# Reviewing a helical minibinder against a bacterial mRNA interferase

A tryptophan near the C-terminus is the most distinctive residue of this site on a bacterial mRNA interferase. It is the only aromatic side chain on a surface that also offers prolines, leucines, small polar residues and several arginines.

Target sequence: MRRGQVWWVDFGEPEGSKPGYRHPALVLQRDEVNASRINTVVVCVLTSNRSLANAPGNTLLPRRATGLPRDSVANASQIATVNKEDLDALAGTVPPRLLDRVNGGLRWFLCLDA

Starting binder, 75 residues: SKELQEMMGKLAEFFNLLEAGKYDKAAKLVKENYKHKELAGFMKDNTEQFLDVTPDKEAGEKLEELLAKINRLLS

Backbone model:
Amino acid sequence: MRRGQVWWVDFGEPEGSKPGYRHPALVLQRDEVNASRINTVVVCVLTSNRSLANAPGNTLLPRRATGLPRDSVANASQIATVNKEDLDALAGTVPPRLLDRVNGGLRWFLCLDA
Amino acid sequence: SKELQEMMGKLAEFFNLLEAGKYDKAAKLVKENYKHKELAGFMKDNTEQFLDVTPDKEAGEKLEELLAKINRLLS
């Protein structure tokens, strides 16, 4: 897996008799670390709730840019660490220009110097 | 903080104006706020996001006009 890819990720344990939820996420972790023996990957959760795109730091991602069935929002407030083994299926790769927008939103949200 | 809450409120208003196609009102909101650099930057980002996803040619032309106006005010 590589930074900028969108994966379906198996999050959490199933609740009651319900199977665990698959959620799309954008890989944020740099590729040098992805190629290492670390067992984890840092991701940005994607949501189909377009209204969240109005929040500062968030980025609207068209479905064609992610390979997902619906438009998504890269939610800067939902950065998560998951196990590499929980990345279930590759959905797509965000184009560089759009990934740069995501990067800018994350820099602002996390108060990082560019 | 109070500044962040005000910024989020104005961004929500701006986003709703773009979603409703009320570009003249969106442009007015930019004119009223362009000196607030972070807010204006997010308004620019929102305009670019709508431009990237709009299928409508007429809306795209109006969003390009709005983006050009934002860029002139920020220059």

Nothing here has been made or assayed, and all structures and binding effects are predictions. The starting design has no reliable modelled position on the target. Each step makes one mutation in the binder and compares the result with the best design so far.

## Step 1: L11F

L11F, in the binder's first helix, outperforms the starting design in silico and is carried forward. The binder now takes up a defined position, with F11 lying against the target's N54, A55 and P56, where a helix gives way to a loop. Aromatic rings pack well against proline and exposed backbone, which may explain the gain. Without a dependable starting pose, however, the old and new contacts cannot be compared.

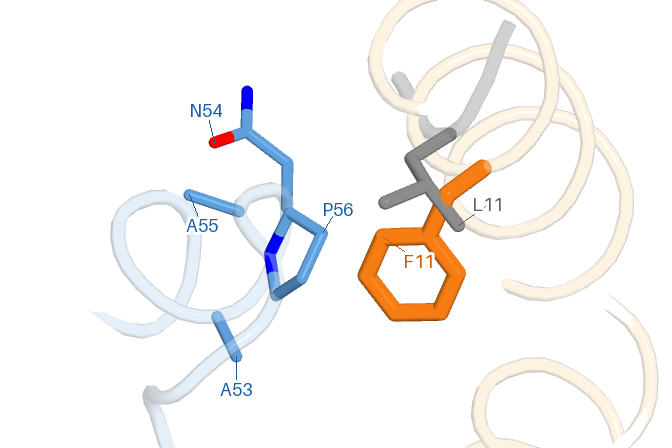
Close-up of L11F, with the old side chain in gray, the new one in orange and target residues A53, N54, A55 and P56 in blue. Only one of the repeated predictions is pictured each time, with dashes for its possible hydrogen bonds; only those that persist from model to model count as bonds in the text.

## Step 2: E48A

E48A, in helix 3, brings a large predicted loss. The glutamate forms a salt bridge with the target's R101, and with alanine in its place the binder can no longer be positioned reliably. A methyl group has neither the reach nor the charge to pair with arginine, so the bridge seems to help anchor the binder at this stage. E48 stays.

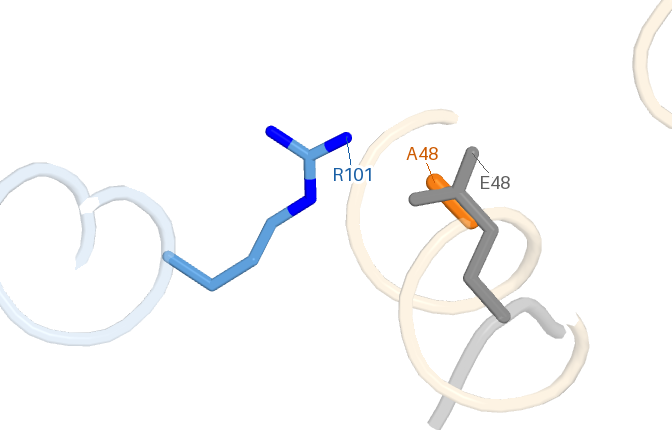
The binder's E48A mutation beside target residue R101.

## Step 3: Q49D

With Q49D, at the next position in helix 3, the binder is predicted to bind much more tightly. The glutamine rests against the target's T59, L60 and R101 and hydrogen bonds to the backbone of L60. Aspartate gives up that bond and the T59 contact, still touches L60, and forms a salt bridge with R101.

Neighboring binder acids also trade roles: D45 gains packing, a backbone hydrogen bond and a salt bridge with the target's R101, while D52 loses its bridge to it. The benefit may come from this whole rearrangement around the arginine. Q49D joins L11F in the best design so far.

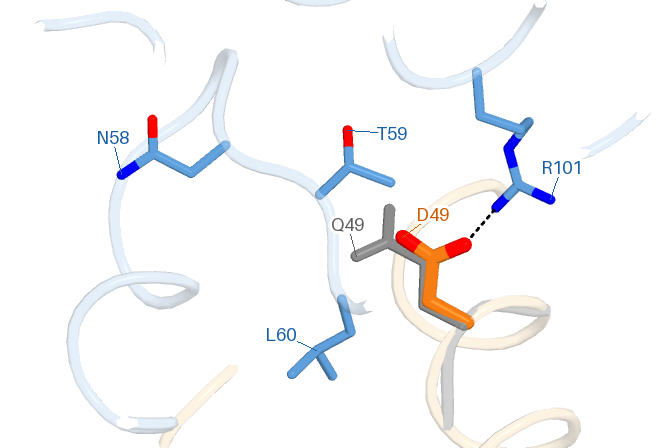
Q49D shown with the target's N58, T59, L60 and R101.

## Step 4: E38R

E38R underperforms by a wide margin in silico and is dropped. In helix 3, the binder's E38 hydrogen bonds to the target's tryptophan, W108, whereas the arginine variant has no trustworthy pose. A carboxylate can accept a hydrogen bond from the indole NH, but arginine's side chain is itself a donor. Losing that pairing is a likely cause, and reversing a charge near an arginine-rich site may add to the cost.

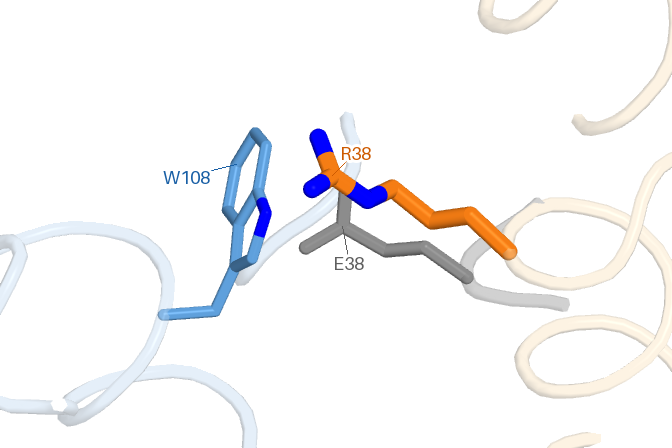
E38R on the binder, next to the target's W108.

## Step 5: F42H

A large predicted loss follows from F42H, one turn further along helix 3. The phenylalanine contacts both P56 and W108 of the target, and with histidine the modelled complex becomes uncertain. Histidine keeps a flat ring but is smaller and more polar, which probably makes it a poor partner for these nonpolar surfaces. F42 is retained.

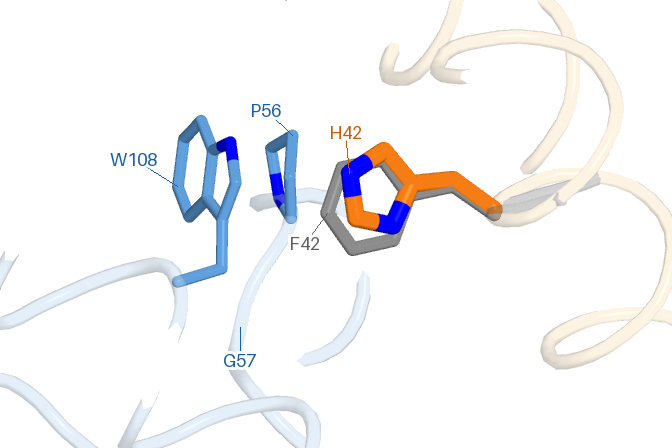
F42H laid onto the earlier design's pose, with target residues P56, G57 and W108.

## Step 6: F42Y

The F42Y variant is predicted to bind far more weakly. Tyrosine preserves the ring that meets the target's P56 and W108 and adds only a hydroxyl, yet no convincing pose remains. There may be no room for the extra oxygen, or no partner for it once buried. Together with the histidine result, this suggests a need for a wholly nonpolar ring, and phenylalanine stays.

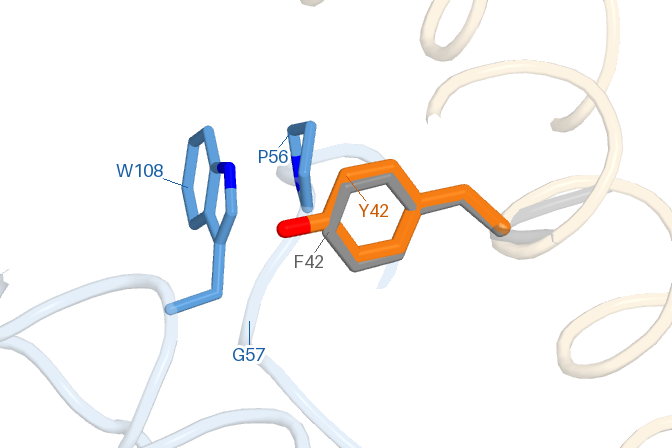
F42Y overlaid on the earlier design's pose, near the target's P56, G57 and W108.

## Step 7: A12Q

A12Q, in helix 1, underperforms the best design so far in silico. Alanine only grazes the target's N54, while glutamine packs against it, so the contacts do not explain the loss. Confining a flexible polar side chain may simply cost more than the added contact returns. The mutation is not kept.

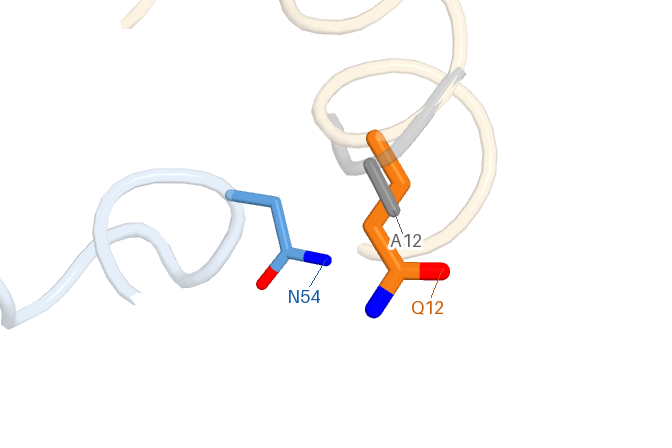
The A12Q mutation and target residue N54.

## Step 8: P55E

P55E, in the binder loop after helix 3, gives a predicted gain. Proline makes no lasting contact with the target, but glutamate forms a salt bridge with the target's R63. Engaging another arginine from an idle position is the simplest explanation, although removing proline also frees the loop's backbone. The best design so far now carries L11F, Q49D and P55E.

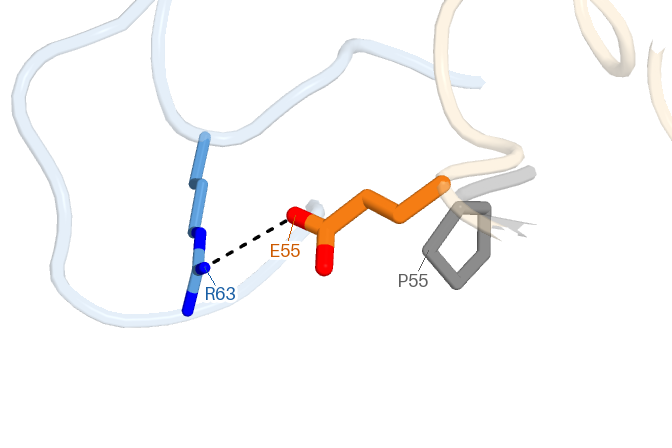
P55E on the binder, shown with the target's R63.

## Step 9: D49Q

D49Q, which restores the original residue, leaves predicted binding essentially unchanged. The salt bridge to the target's R101 gives way to packing against its T59, L60 and R101 and a hydrogen bond to the L60 backbone. The binder's D45 also stops packing against that arginine.

The same two residues differ greatly in step 3, and only P55E has been added since. Perhaps the bridge to the target's R63 makes a charge at binder position 49 less necessary, which would mean that a mutation's value depends on its background. With no gain from reverting, D49 stays.

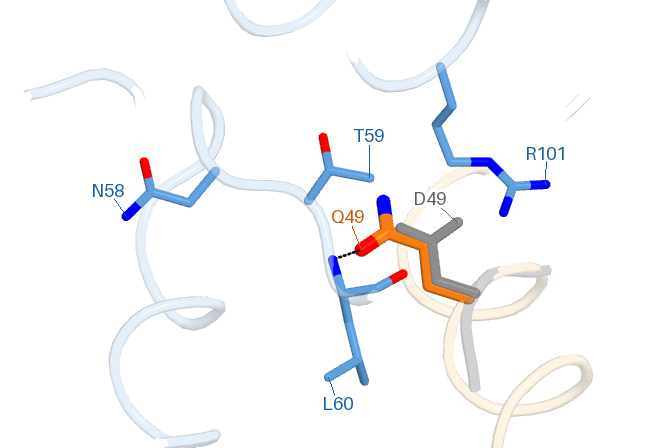
D49Q among target residues N58, T59, L60 and R101.

## Step 10: F50Q

F50Q, in helix 3, performs about the same in silico as the best design so far. Phenylalanine makes only glancing contact with the target's R50, and glutamine hydrogen bonds to it. The ring apparently contributes little to the interface, and the new bond may do no more than replace bonds to water. The design keeps F50.

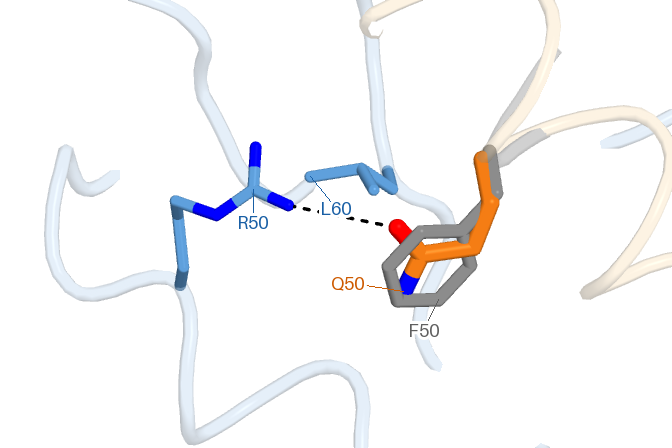
F50Q shown alongside the target's R50 and L60.

## Step 11: V53R

V53R is predicted to weaken binding sharply. Valine, late in helix 3, nestles against the target's L60, P62 and D71. Arginine still touches L60 and P62, but it loses D71 instead of pairing with it and brings a positive charge close to the target's R50.

Elsewhere, the binder's E55 loses its bridge to target R63 and its D52 comes off target P62, although its A12 gains contact with target N54. Repulsion and bulk probably both disturb this end of the interface. V53 stays.

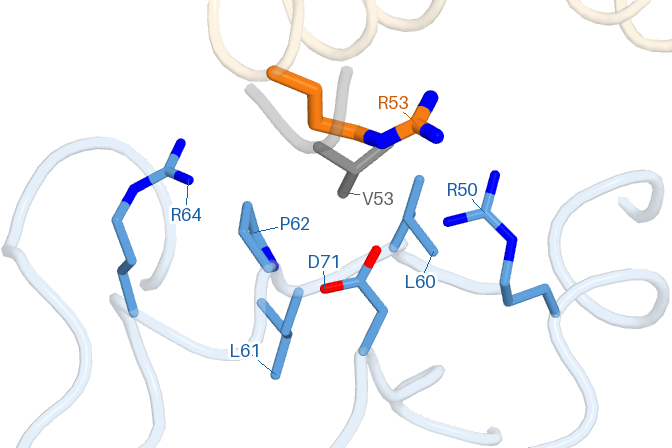
V53R surrounded by target residues R50, L60, L61, P62, R64 and D71.

## Step 12: F11L

Reverting the helix 1 mutation with F11L produces a predicted loss. Phenylalanine spans the target's N54, A55 and P56, whereas leucine reaches only P56. The binder's A12 picks up contact with N54 on the target, but this does not make up the difference. The comparison supports the idea from step 1 that the ring's broad face matters, and F11 is kept.

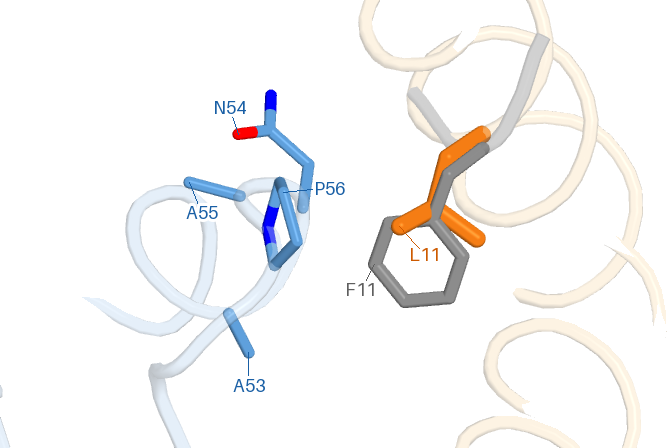
F11L beside the target's A53, N54, A55 and P56.

## Step 13: F42Y

F42Y, now made with P55E present, again underperforms severely in silico. As in step 6, replacing the phenylalanine that sits against the target's P56 and W108 leaves the binder without a credible placement. The added salt bridge in the loop does not appear to compensate for disturbing this nonpolar contact, so F42 remains.

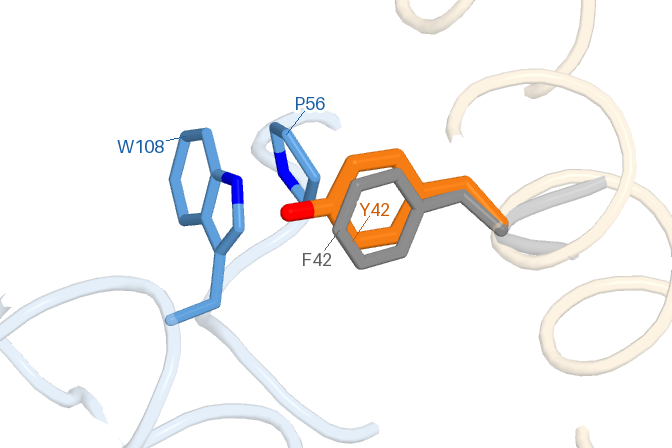
F42Y placed on the earlier design's pose, with target residues P56 and W108.

## Step 14: D49N

The binder is predicted to bind more weakly with D49N. Asparagine is close to aspartate in shape but neutral, and it replaces the salt bridge to the target's R101 with a hydrogen bond and packing against L60 and R101. The binder's D52 regains a bridge to that arginine.

Charge alone cannot explain the loss, because neutral glutamine is tolerated in step 9. Asparagine plausibly lacks both aspartate's charge and glutamine's reach to the backbone of the target's L60. D49 is retained.

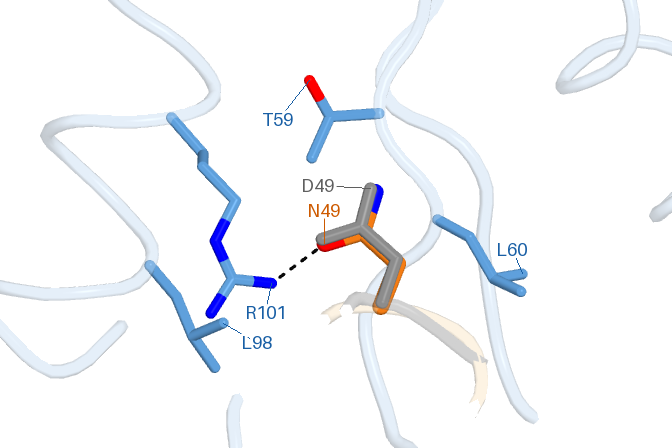
D49N with the target's T59, L60, L98 and R101.

## Step 15: V53M

V53M registers a predicted loss and is set aside. Methionine touches the same target residues as valine, L60, P62 and D71, but the binder's D52 no longer rests on the target's P62. Arginine at this position removes that contact too, which suggests that long side chains nudge the helix end out of place where compact valine fits.

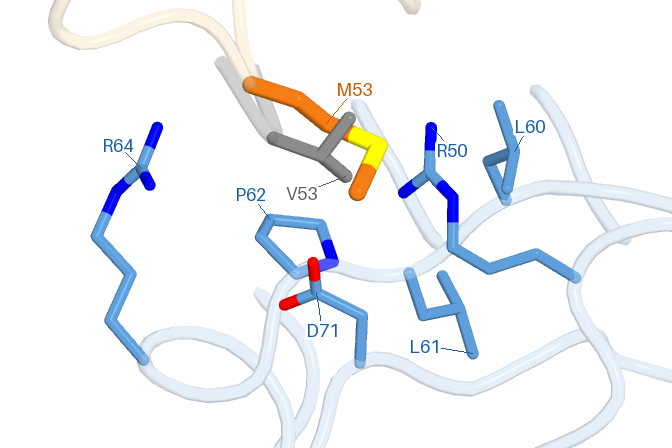
V53M amid the target's R50, L60, L61, P62, R64 and D71.

## Step 16: F50K

In silico, F50K underperforms heavily. Where phenylalanine merely brushes the target's R50, lysine sets a like charge beside it. The salt bridge from the binder's E19 to that arginine disappears, as does the packing of binder D52 against target P62. Since glutamine is tolerated here, the positive charge is a likelier cause than the missing ring. F50 stays.

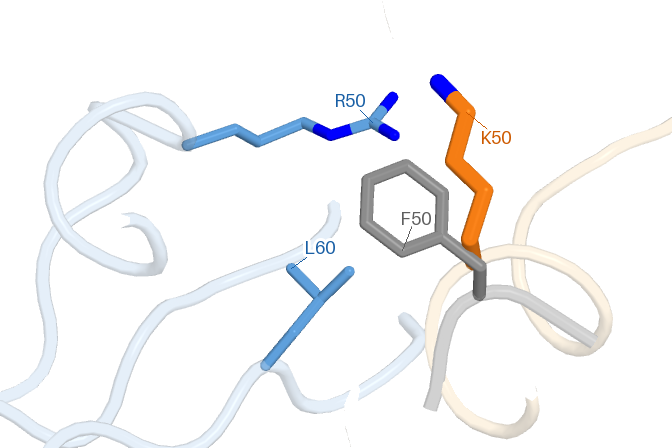
F50K next to target residues R50 and L60.

## Step 17: F11I

The F11I variant is predicted to bind more weakly and is not carried forward. Like leucine, isoleucine keeps contact with the target's P56 but loses N54 and A55, while the binder's A12 settles against target N54. Both aliphatic replacements fall short in the same way, so hydrophobicity alone seems insufficient without the ring's coverage.

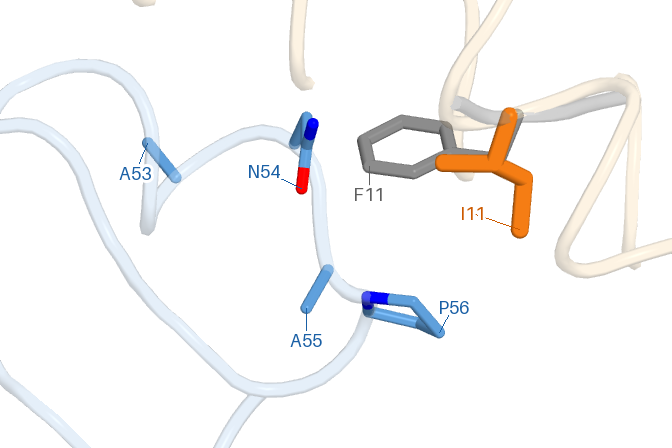
F11I shown with target residues A53, N54, A55 and P56.

## The final design

The best design overall combines L11F, Q49D and P55E. It far outperforms the start in silico, and its interface is predicted with confidence.

Final sequence: SKELQEMMGKFAEFFNLLEAGKYDKAAKLVKENYKHKELAGFMKDNTEDFLDVTEDKEAGEKLEELLAKINRLLS

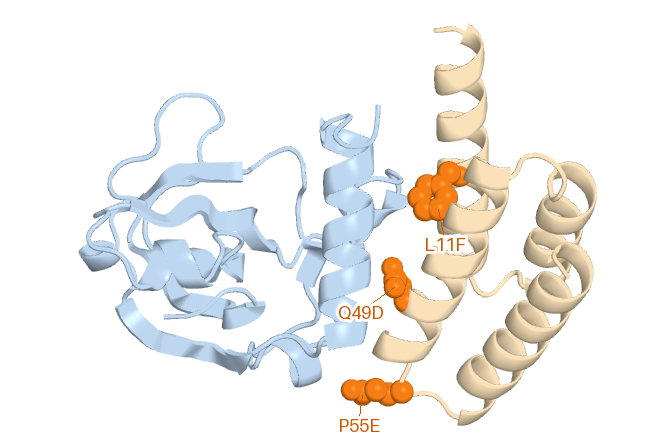
The whole final complex, with the target in pale blue, the binder in pale orange and the side chains that differ from the start as orange spheres.

## What this target wants from a binder

The predictions favor nonpolar cover over the target's P56 and W108. Binder F42 touches both and tolerates neither histidine nor tyrosine, while F11 covers the target's N54 to P56 better than leucine or isoleucine does. A hydrogen bond acceptor at binder position 38 suits the target's W108. The binder's L4, M7, M8 and F15 extend this surface in the model, though no mutation probes them.

Facing the arginines, the predictions favor acids. Binder D45 and D49 pair with target R101, binder E55 with R63, binder D52 with R64 and R97, and binder E19 with R50. Of these binder positions, only 49 and 55 are varied, and glutamine serves about as well at 49 once E55 is present. The binder's E48 is also worth keeping: removing it is very costly early on, although it is not among the final contacts. Against the target's L60, P62 and D71, compact valine is preferred at binder position 53.

The changes to avoid in the binder, on these predictions, are positive charge at 38, 50 or 53, polar rings at 42, long side chains at 53, asparagine at 49 and glutamine at 12.